# Reading a minibinder interface, one variant at a time

The target is a bacterial TNase-like domain-containing protein.

Target sequence: MMLSYTYKAKVLRVVDGDTIDLEIDLGFRQFGKHRCRLHGIDTPETYGVKKDSVEYKAGWAAKDAVLKWLDQWALIEGEVGRCWEVLIRSHDGGYPRAGKYGRWIVEVYPYIQSDPKKKLSRKEVLNDNRSLNDYLVEAGHAVRKEY

Starting minibinder: MSEEERKEIDKEAERDVREMIRRLERASKSGDEAAMEEAGYKAIKLLKDLRDGGAYDAASALIRVIESITNFPEDVREQLKDIIKDVVEEMEEQ

Backbone model:
């Protein structure tokens, strides 16, 4: 049985198309900063491939797609200005070990609804919205990764 | 993450770096450009994985060996410079 948990998080940085830095709200006013991997998908590489290759260019296109998705679905007014907030679902017991060297493995969901004054439960968000992970595959930026 | 889990992750990173160092040294001594290119791309990918996992001690050890090697093909050397810069910058952010 695989366990998963749901957290609110701020996106601190988009590292590449399948890797993001998150400040995760762990509850009880505890926050953790983690470099997280998007569960179940692979985006093209921007390292270890030739810089003039189709793969390198596709890797940068995937990163750009993540940035645009965040602007569309996660952008809010924060205390110091605009920031990106998301809802994530973590995966603790996945096999094979997807979190090489201890990275968190997550699904990322939009937090912003069409009516920002309407508060949805975490279950409602997860059930009613396509994840960033699924979006990237459907948009042609990522492929499914079997575990 | 428990302290014991961190220790196991660090042991994995150390093992991977030791294996990579042996591969790099073997390829460098061989003089075979194709072998050096292949080992170089593998080292780049390992540095990326170590960076992303926060295994900075292991990454630093690998970087020291990489910097002693003079016969990387130019495209590999360029990418190594880029990833090493990123690793060092992220270490300094910690």
């Amino acid at each position: 049985m695989m366990l998963s948990y749901t957290y609110k998080a701020k996106v601190l940085r988009v590292v590449d198309g399948d890797t993001i830095d998150l400040e995760i709200d762990l509850g009880f006013r505890q926050f953790g900063k983690h470099r997280c991997r998007l569960h179940g998908i692979d985006t093209p590489e921007t390292y270890g491939v030739k810089k003039d290759s189709v793969e390198y260019k596709a890797g940068w296109a995937a990163k750009d797609a993540v940035l645009k998705w965040l602007d569309q679905w996660a952008l809010i007014e924060g205390e110091v200005g605009r920031c990106w907030e998301v809802l994530i679902r973590s995966h603790d017991g996945g096999y094979p070990r997807a979190g090489k060297y201890g990275r968190w493995i997550v699904e990322v969901y939009p937090y912003i609804q069409s009516d920002p004054k309407k508060k949805l439960s975490r279950k409602e968000v997860l059930n009613d919205n396509r994840s960033l992970n699924d979006y990237l595959v459907e948009a042609g930026h990522a492929v499914r990764k079997e575990y | 993450m428990s302290e014991e889990e961190r220790k196991e992750i660090d042991k994995e990173a150390e093992r991977d770096v030791r294996e990579m160092i042996r591969r790099l040294e073997r390829a460098s001594k061989s003089g075979d450009e194709a072998a050096m290119e292949e080992a170089g791309y593998k080292a780049i990918k390992l540095l990326k994985d170590l960076r992303d996992g926060g295994a900075y001690d292991a990454a630093s050890a690998l970087i020291r060996v990489i910097e002693s090697i003079t016969n990387f093909p130019e495209d590999v050397r360029e990418q190594l410079k880029d990833i090493i810069k990123d690793v060092v910058e992220e270490m300094e952010e910690q």

All structures here are computed, so every effect on binding is a prediction rather than a measurement.

## The target loops bearing Tyr47 and Tyr101

What do D49Y and I83L do to the starting design? Binder Asp49 lies against target Lys100 and Tyr101, forming a salt bridge with the lysine, while binder Ile83 touches target Tyr47.

Prediction: The modelled interaction gets weaker. Both new side chains still meet their target tyrosines, but the Lys100 bridge disappears, as does one from binder Asp75 to target Lys50. Lost charge pairing is a plausible cause.

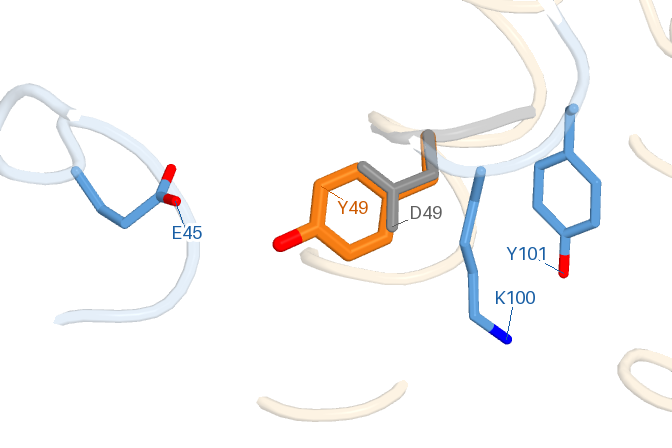
D49Y is shown near target Lys100 and Tyr101, with the old side chain gray, the new one orange and target residues blue. Each close-up shows one of several predicted models, with close polar atoms joined by dashes; some don't hold up in repeat predictions, and the text doesn't count them.

What if D49Y comes with I44V and I69L instead? Binder Ile44 rests on target Tyr47 and Gly48; binder Ile69, in a loop, makes no lasting contact.

Prediction: This variant is also expected to be harmful. Binder Val44 keeps both contacts, but Tyr49 again cannot pair with target Lys100, making the shared substitution the main suspect.

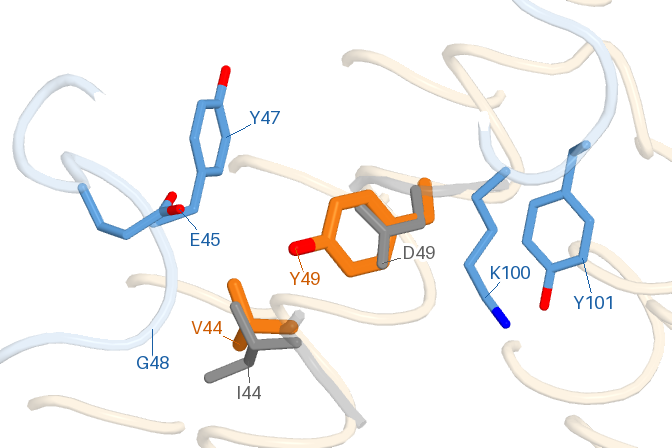
D49Y and I44V appear with target Tyr47, Gly48, Lys100 and Tyr101.

How do L50T and G53L fare in helix 2? Binder Leu50 presses on target Tyr101, and binder Gly53 grazes target Tyr101 and Arg103.

Prediction: The modelled interaction gets much weaker, with no reliable placement of the binder. Threonine offers less nonpolar surface, and leucine may crowd the space glycine left open.

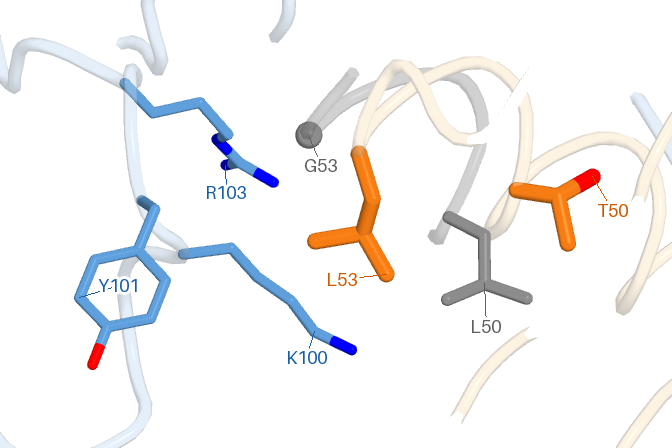
G53L and L50T are drawn beside target Lys100, Tyr101 and Arg103.

What follows from I9A with M91R? Binder Ile9, in helix 1, touches target Tyr101 and Gly102; binder Met91 has no stable partner.

Prediction: The pair is predicted to be helpful and gives a new running best. Binder Ala9 still reaches target Tyr101, and binder Asp16 now lies against that ring too. A smaller residue may let the ring settle, though neither substitution is tested alone.

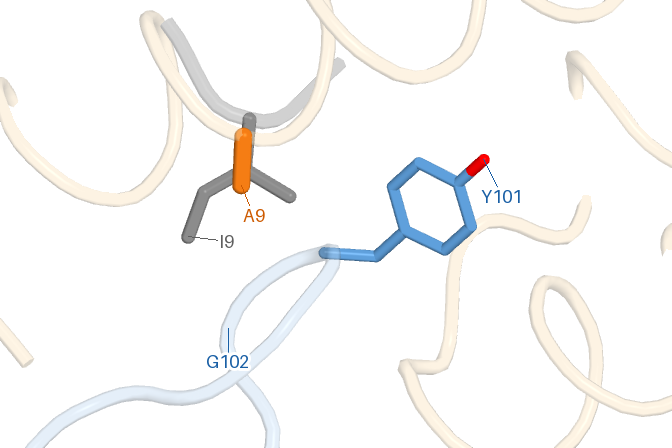
I9A is shown with target Tyr101 and Gly102.

What about A13W and E37Y? Binder Ala13 sits against target Tyr101, and binder Glu37 forms a salt bridge with target Lys50.

Prediction: They are predicted to be very harmful, and no dependable complex emerges. Tryptophan probably overfills the alanine's space, while tyrosine gives up a complementary charge.

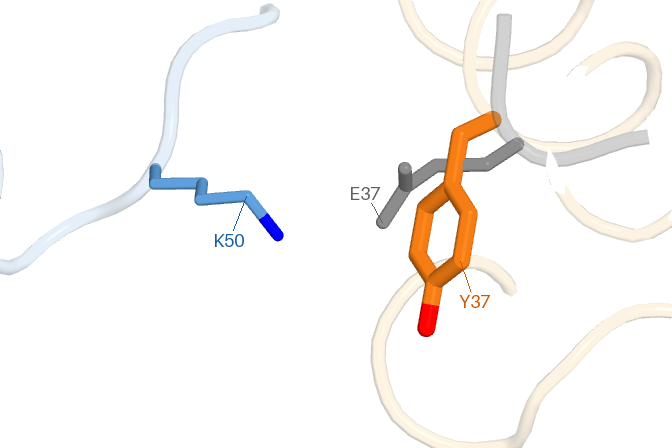
E37Y appears near target Lys50, overlaid on the earlier design's pose.

Where do A9F, L50E and G53A lead? Binder Ala9 and Leu50 both contact target Tyr101, while binder Gly53 only brushes that loop.

Prediction: The modelled interaction gets weaker. All three new residues touch target Tyr101, with Phe9 also reaching target Gly102, but binder Asp49 leaves the ring. Placing a charged glutamate where leucine sat may cost more than the added packing returns.

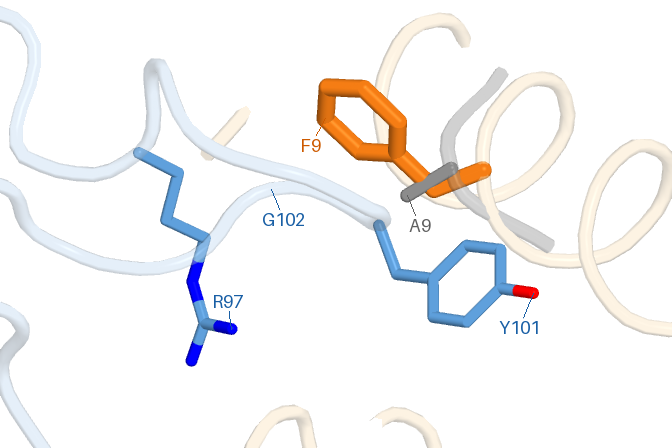
A9F is drawn with target Arg97, Tyr101 and Gly102.

## The target's strand arginines and neighboring loops

What happens with R51Y, D75A and E90R? Binder Arg51 lies near the like-charged target Arg35, binder Asp75 skims target Lys50, and binder Glu90 pairs with target Arg13 and Arg35.

Prediction: The combination is predicted to be harmful. Binder Tyr51 leans on target Arg35 and Ala75 has no steady partner, while Arg90 brings positive charge to both target arginines. Turning attraction into repulsion is the likeliest cost.

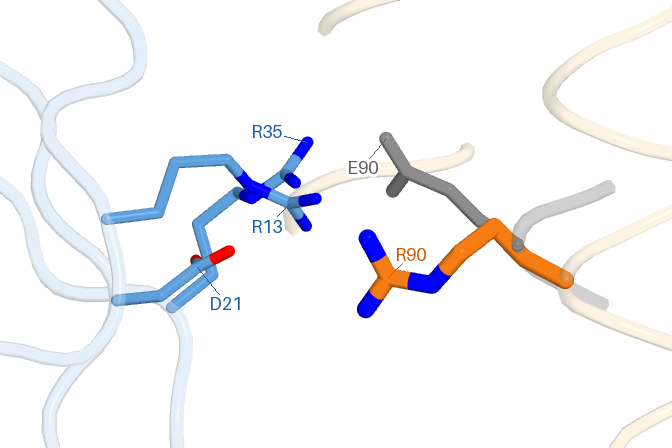
E90R is shown among target Arg13, Asp21 and Arg35.

How does the running best respond to L50Q and R51E? These replace the binder leucine on target Tyr101 and the binder arginine beside target Arg35.

Prediction: The modelled interaction becomes far weaker, and the binder's position is uncertain. Glutamate looks well suited to Arg35, so suspicion falls on another polar replacement for binder Leu50, although the effects cannot be separated.

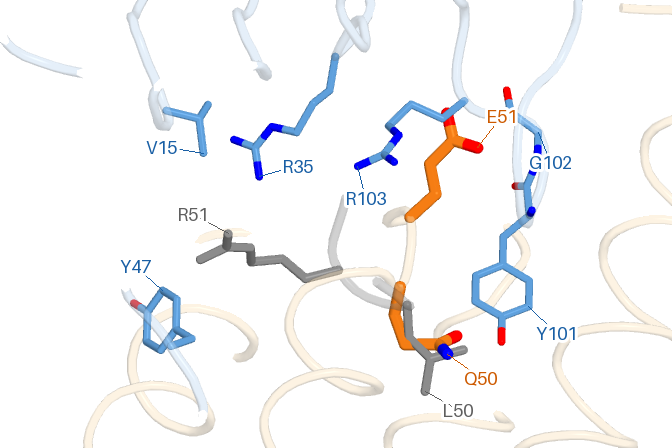
R51E and L50Q are overlaid on the earlier design's pose near target Arg35, Tyr47 and Tyr101.

What do M1Y, D16T and D86V bring? Binder Met1 touches target Gly102, while binder Asp16 and Asp86 hydrogen-bond to target Tyr101 and Tyr47, respectively.

Prediction: The set is expected to be very harmful, leaving no trustworthy pose. Removing carboxylates that accept hydrogen bonds from both target tyrosines may be responsible.

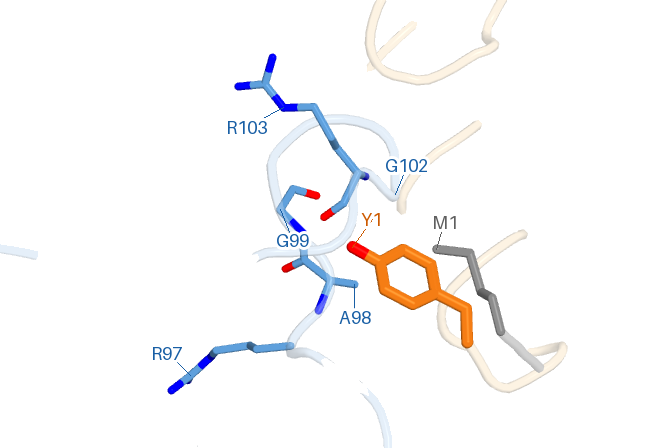
M1Y is overlaid on the earlier design's pose beside target Arg97, Gly102 and Arg103.

## The target loop from Glu45 to Lys51 and its surroundings

What is the effect of Y41N with Q79F? Binder Tyr41 covers target Gly48 and Val49, whose backbone hydrogen-bonds to binder Gln79.

Prediction: The pair is predicted to be harmless, but brings no clear gain and is not kept. Binder Asn41 loses contact, while Phe79 spreads over target Gly48, Val49 and Lys50. New aromatic packing may roughly repay what is lost.

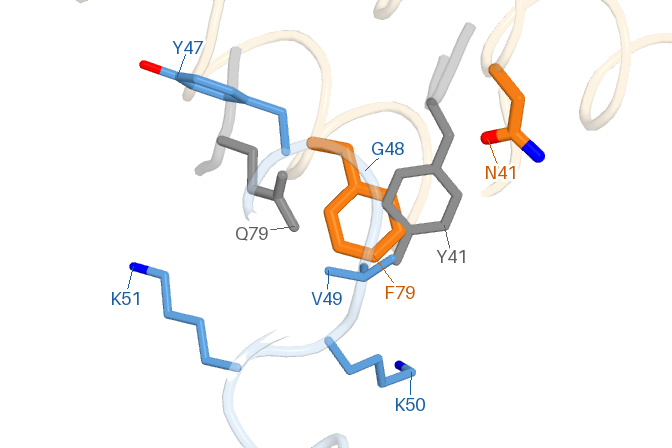
Q79F and Y41N appear along the target loop from Tyr47 to Lys51.

And A55V with I83L? Binder Ala55, in a loop, scarcely reaches target Tyr101, and binder Ile83 rests on target Tyr47.

Prediction: The modelled interaction gets stronger, and both substitutions join the running best. Binder Val55 now sits against Tyr101, while Leu83 stays on Tyr47. Better nonpolar cover of these target rings may explain it, though neither substitution is isolated.

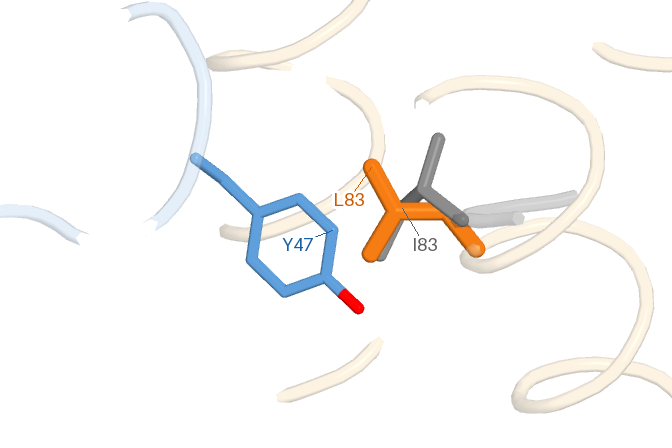
I83L is shown beside target Tyr47.

What comes of K48E and E78G? Binder Lys48 forms a salt bridge with target Asp16 and lies along target Tyr47; binder Glu78 just grazes target Lys51.

Prediction: This variant is predicted to be harmful. Binder Gly78 has no steady contact, and Glu48 keeps the tyrosine but faces target Asp16 and Glu45. Repulsion probably outweighs a new bridge from binder Lys45 to target Glu45.

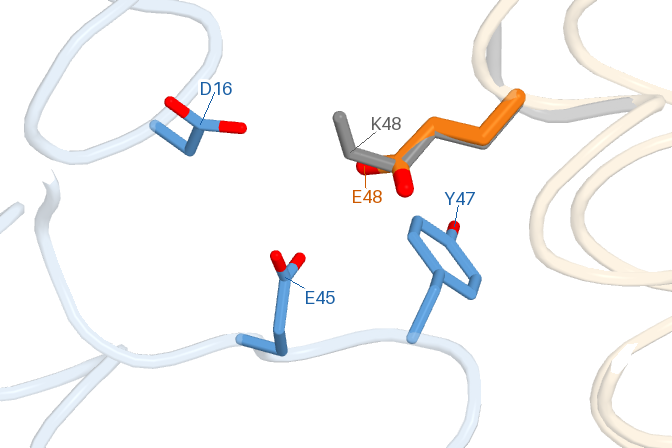
K48E is drawn with target Asp16, Glu45 and Tyr47.

How about A13R and E37M? Binder Ala13 still touches target Tyr101, and binder Glu37 still pairs with target Lys50.

Prediction: The modelled interaction gets much weaker, without a credible pose. Both variants at these positions enlarge the alanine and remove the acid, so crowding, lost charge or both could be at work.

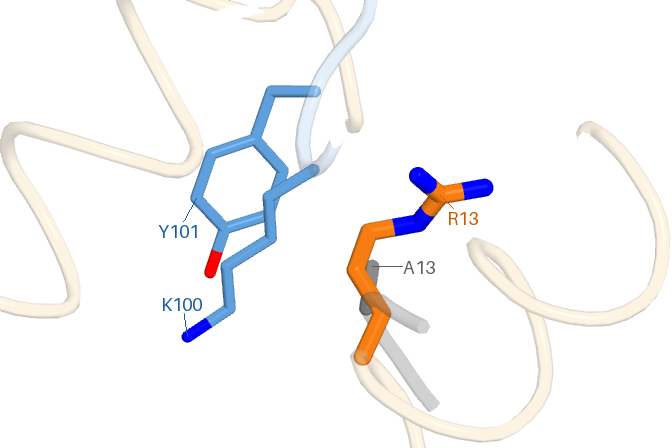
A13R appears next to target Lys100 and Tyr101.

## Around target Arg35, Arg103 and Tyr47

What happens when D52E and E90D change the lengths of two acids? Binder Asp52 forms salt bridges with target Arg35 and Arg103, and binder Glu90 with Arg35.

Prediction: The exchange is predicted to be very harmful. Binder Asp90 pairs with target Arg13 and Arg35, but binder Glu52 leaves Arg35 and approaches the like-charged target Glu45. The pose shifts, and binder Tyr41 and Glu37 lose loop contacts. Reach seems to matter as well as charge.

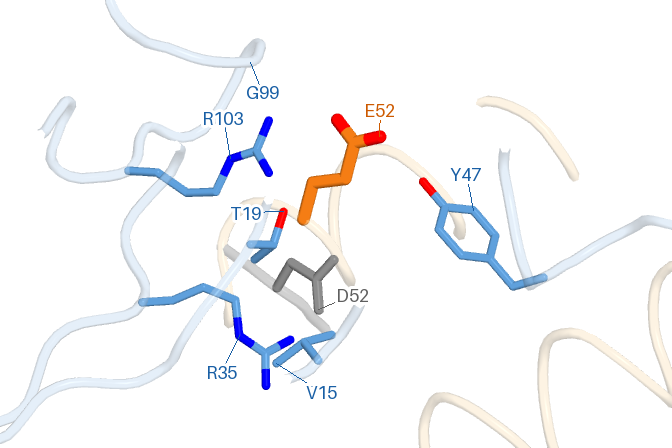
D52E is shown with target Arg35, Tyr47 and Arg103.

What do K7R, E38D and I44V do together? Of these binder residues, only Ile44 steadily touches the target, at Tyr47 and Gly48.

Prediction: The modelled interaction gets stronger, making this the running best. Val44 keeps those contacts, and binder Tyr41, Lys45 and Gln79 gain packing against target Lys50, Glu45 and Tyr47, respectively. Valine may let the loop nestle closer, but it also appeared in a weaker variant with D49Y, so the credit is uncertain.

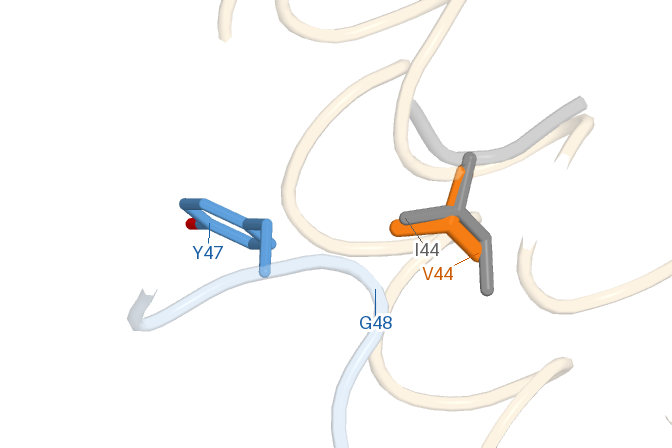
I44V is drawn against target Tyr47 and Gly48.

Where do L46Y, D52V and E78D take the design? Binder Leu46 brushes target Tyr101, binder Asp52 lies against target Arg35 and Arg103, and binder Glu78 now pairs with target Lys51.

Prediction: They are expected to be very harmful, and the binder finds no convincing placement. Valine cannot offset the arginines' charge, which is one plausible cause.

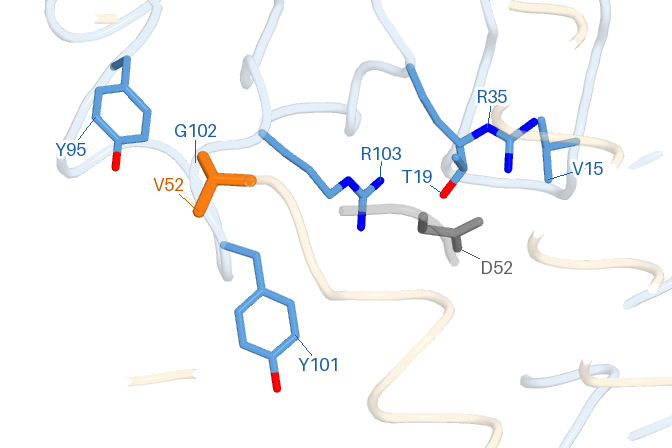
D52V is overlaid on the earlier design's pose near target Arg35, Tyr101 and Arg103.

What of D49Q with D52E? Binder Asp49 now only skims target Lys100 and Tyr101, while binder Asp52 holds its salt bridge to target Arg35.

Prediction: The modelled interaction is far weaker, with no reliable pose. Both variants containing D52E fare badly, suggesting that the shorter acid fits better, though it never changes alone.

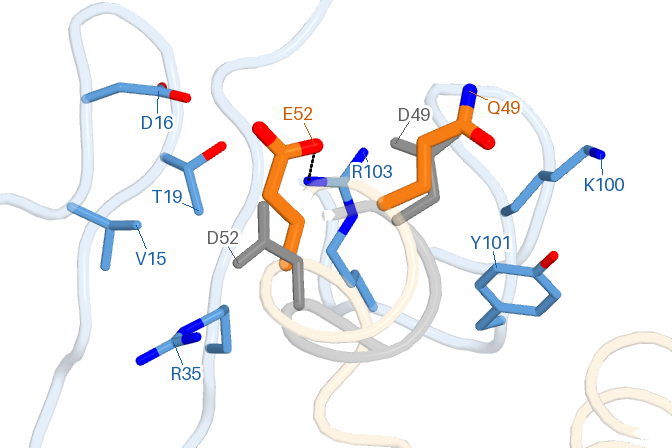
D52E and D49Q appear with target Arg35, Lys100, Tyr101 and Arg103.

How do E5Y, V44I and Q79I play out? Binder Glu5 makes a backbone hydrogen bond with target Tyr95. Binder Val44 and Gln79 touch target Tyr47, and the glutamine also bonds to the backbone of target Gly48 and Val49.

Prediction: The set is predicted to be very harmful. Binder Tyr5 meets target Arg97 instead, Ile79 touches only target Gly48, and Ile44 hardly reaches that glycine. Salt bridges to target Lys50 and Lys100 also vanish. Lost hydrogen bonds and looser loop packing probably both contribute.

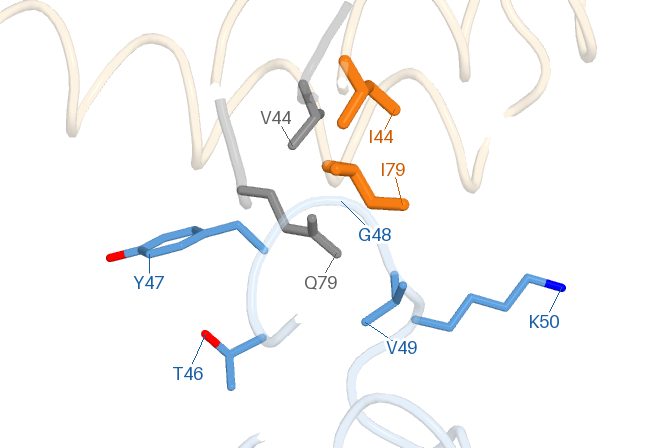
Q79I and V44I are shown along the target loop from Thr46 to Lys50.

## The whole interface

The best design overall carries K7R, I9A, E38D, I44V, A55V, I83L and M91R, and its modelled interaction is far stronger than the starting design's.

Final minibinder: MSEEERREADKEAERDVREMIRRLERASKSGDEAAMEDAGYKAVKLLKDLRDGGVYDAASALIRVIESITNFPEDVREQLKDLIKDVVEEREEQ

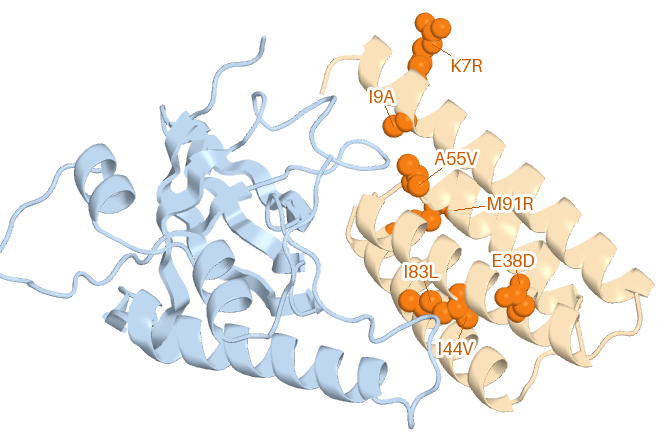
The final complex has the target pale blue, the binder pale orange and side chains that differ from the start as orange spheres.

What does this target want from a binder? Because substitutions come in groups, each preference is an inference.

Around target Tyr101, the predictions favor small binder residues at Ala9 and Ala13, nonpolar ones at Leu50 and Val55, and a hydrogen-bond acceptor at binder Asp16. Along the target's Tyr47 loop, they favor packing from binder Tyr41, Val44 and Leu83, with Gln79 bonding to the backbone, although Asn41 with Phe79 does about as well.

They also favor complementary charges: binder Asp52 beside target Arg35 and Arg103, binder Glu90 at target Arg13 and Arg35, binder Lys48 at target Asp16, and binder Glu37 at target Lys50.

On the binder, the predictions argue against bulk at position 13, polar residues at 50, reversed charges at 48 or 90, and replacing Asp49 or Asp52, even when glutamate preserves the charge at 52.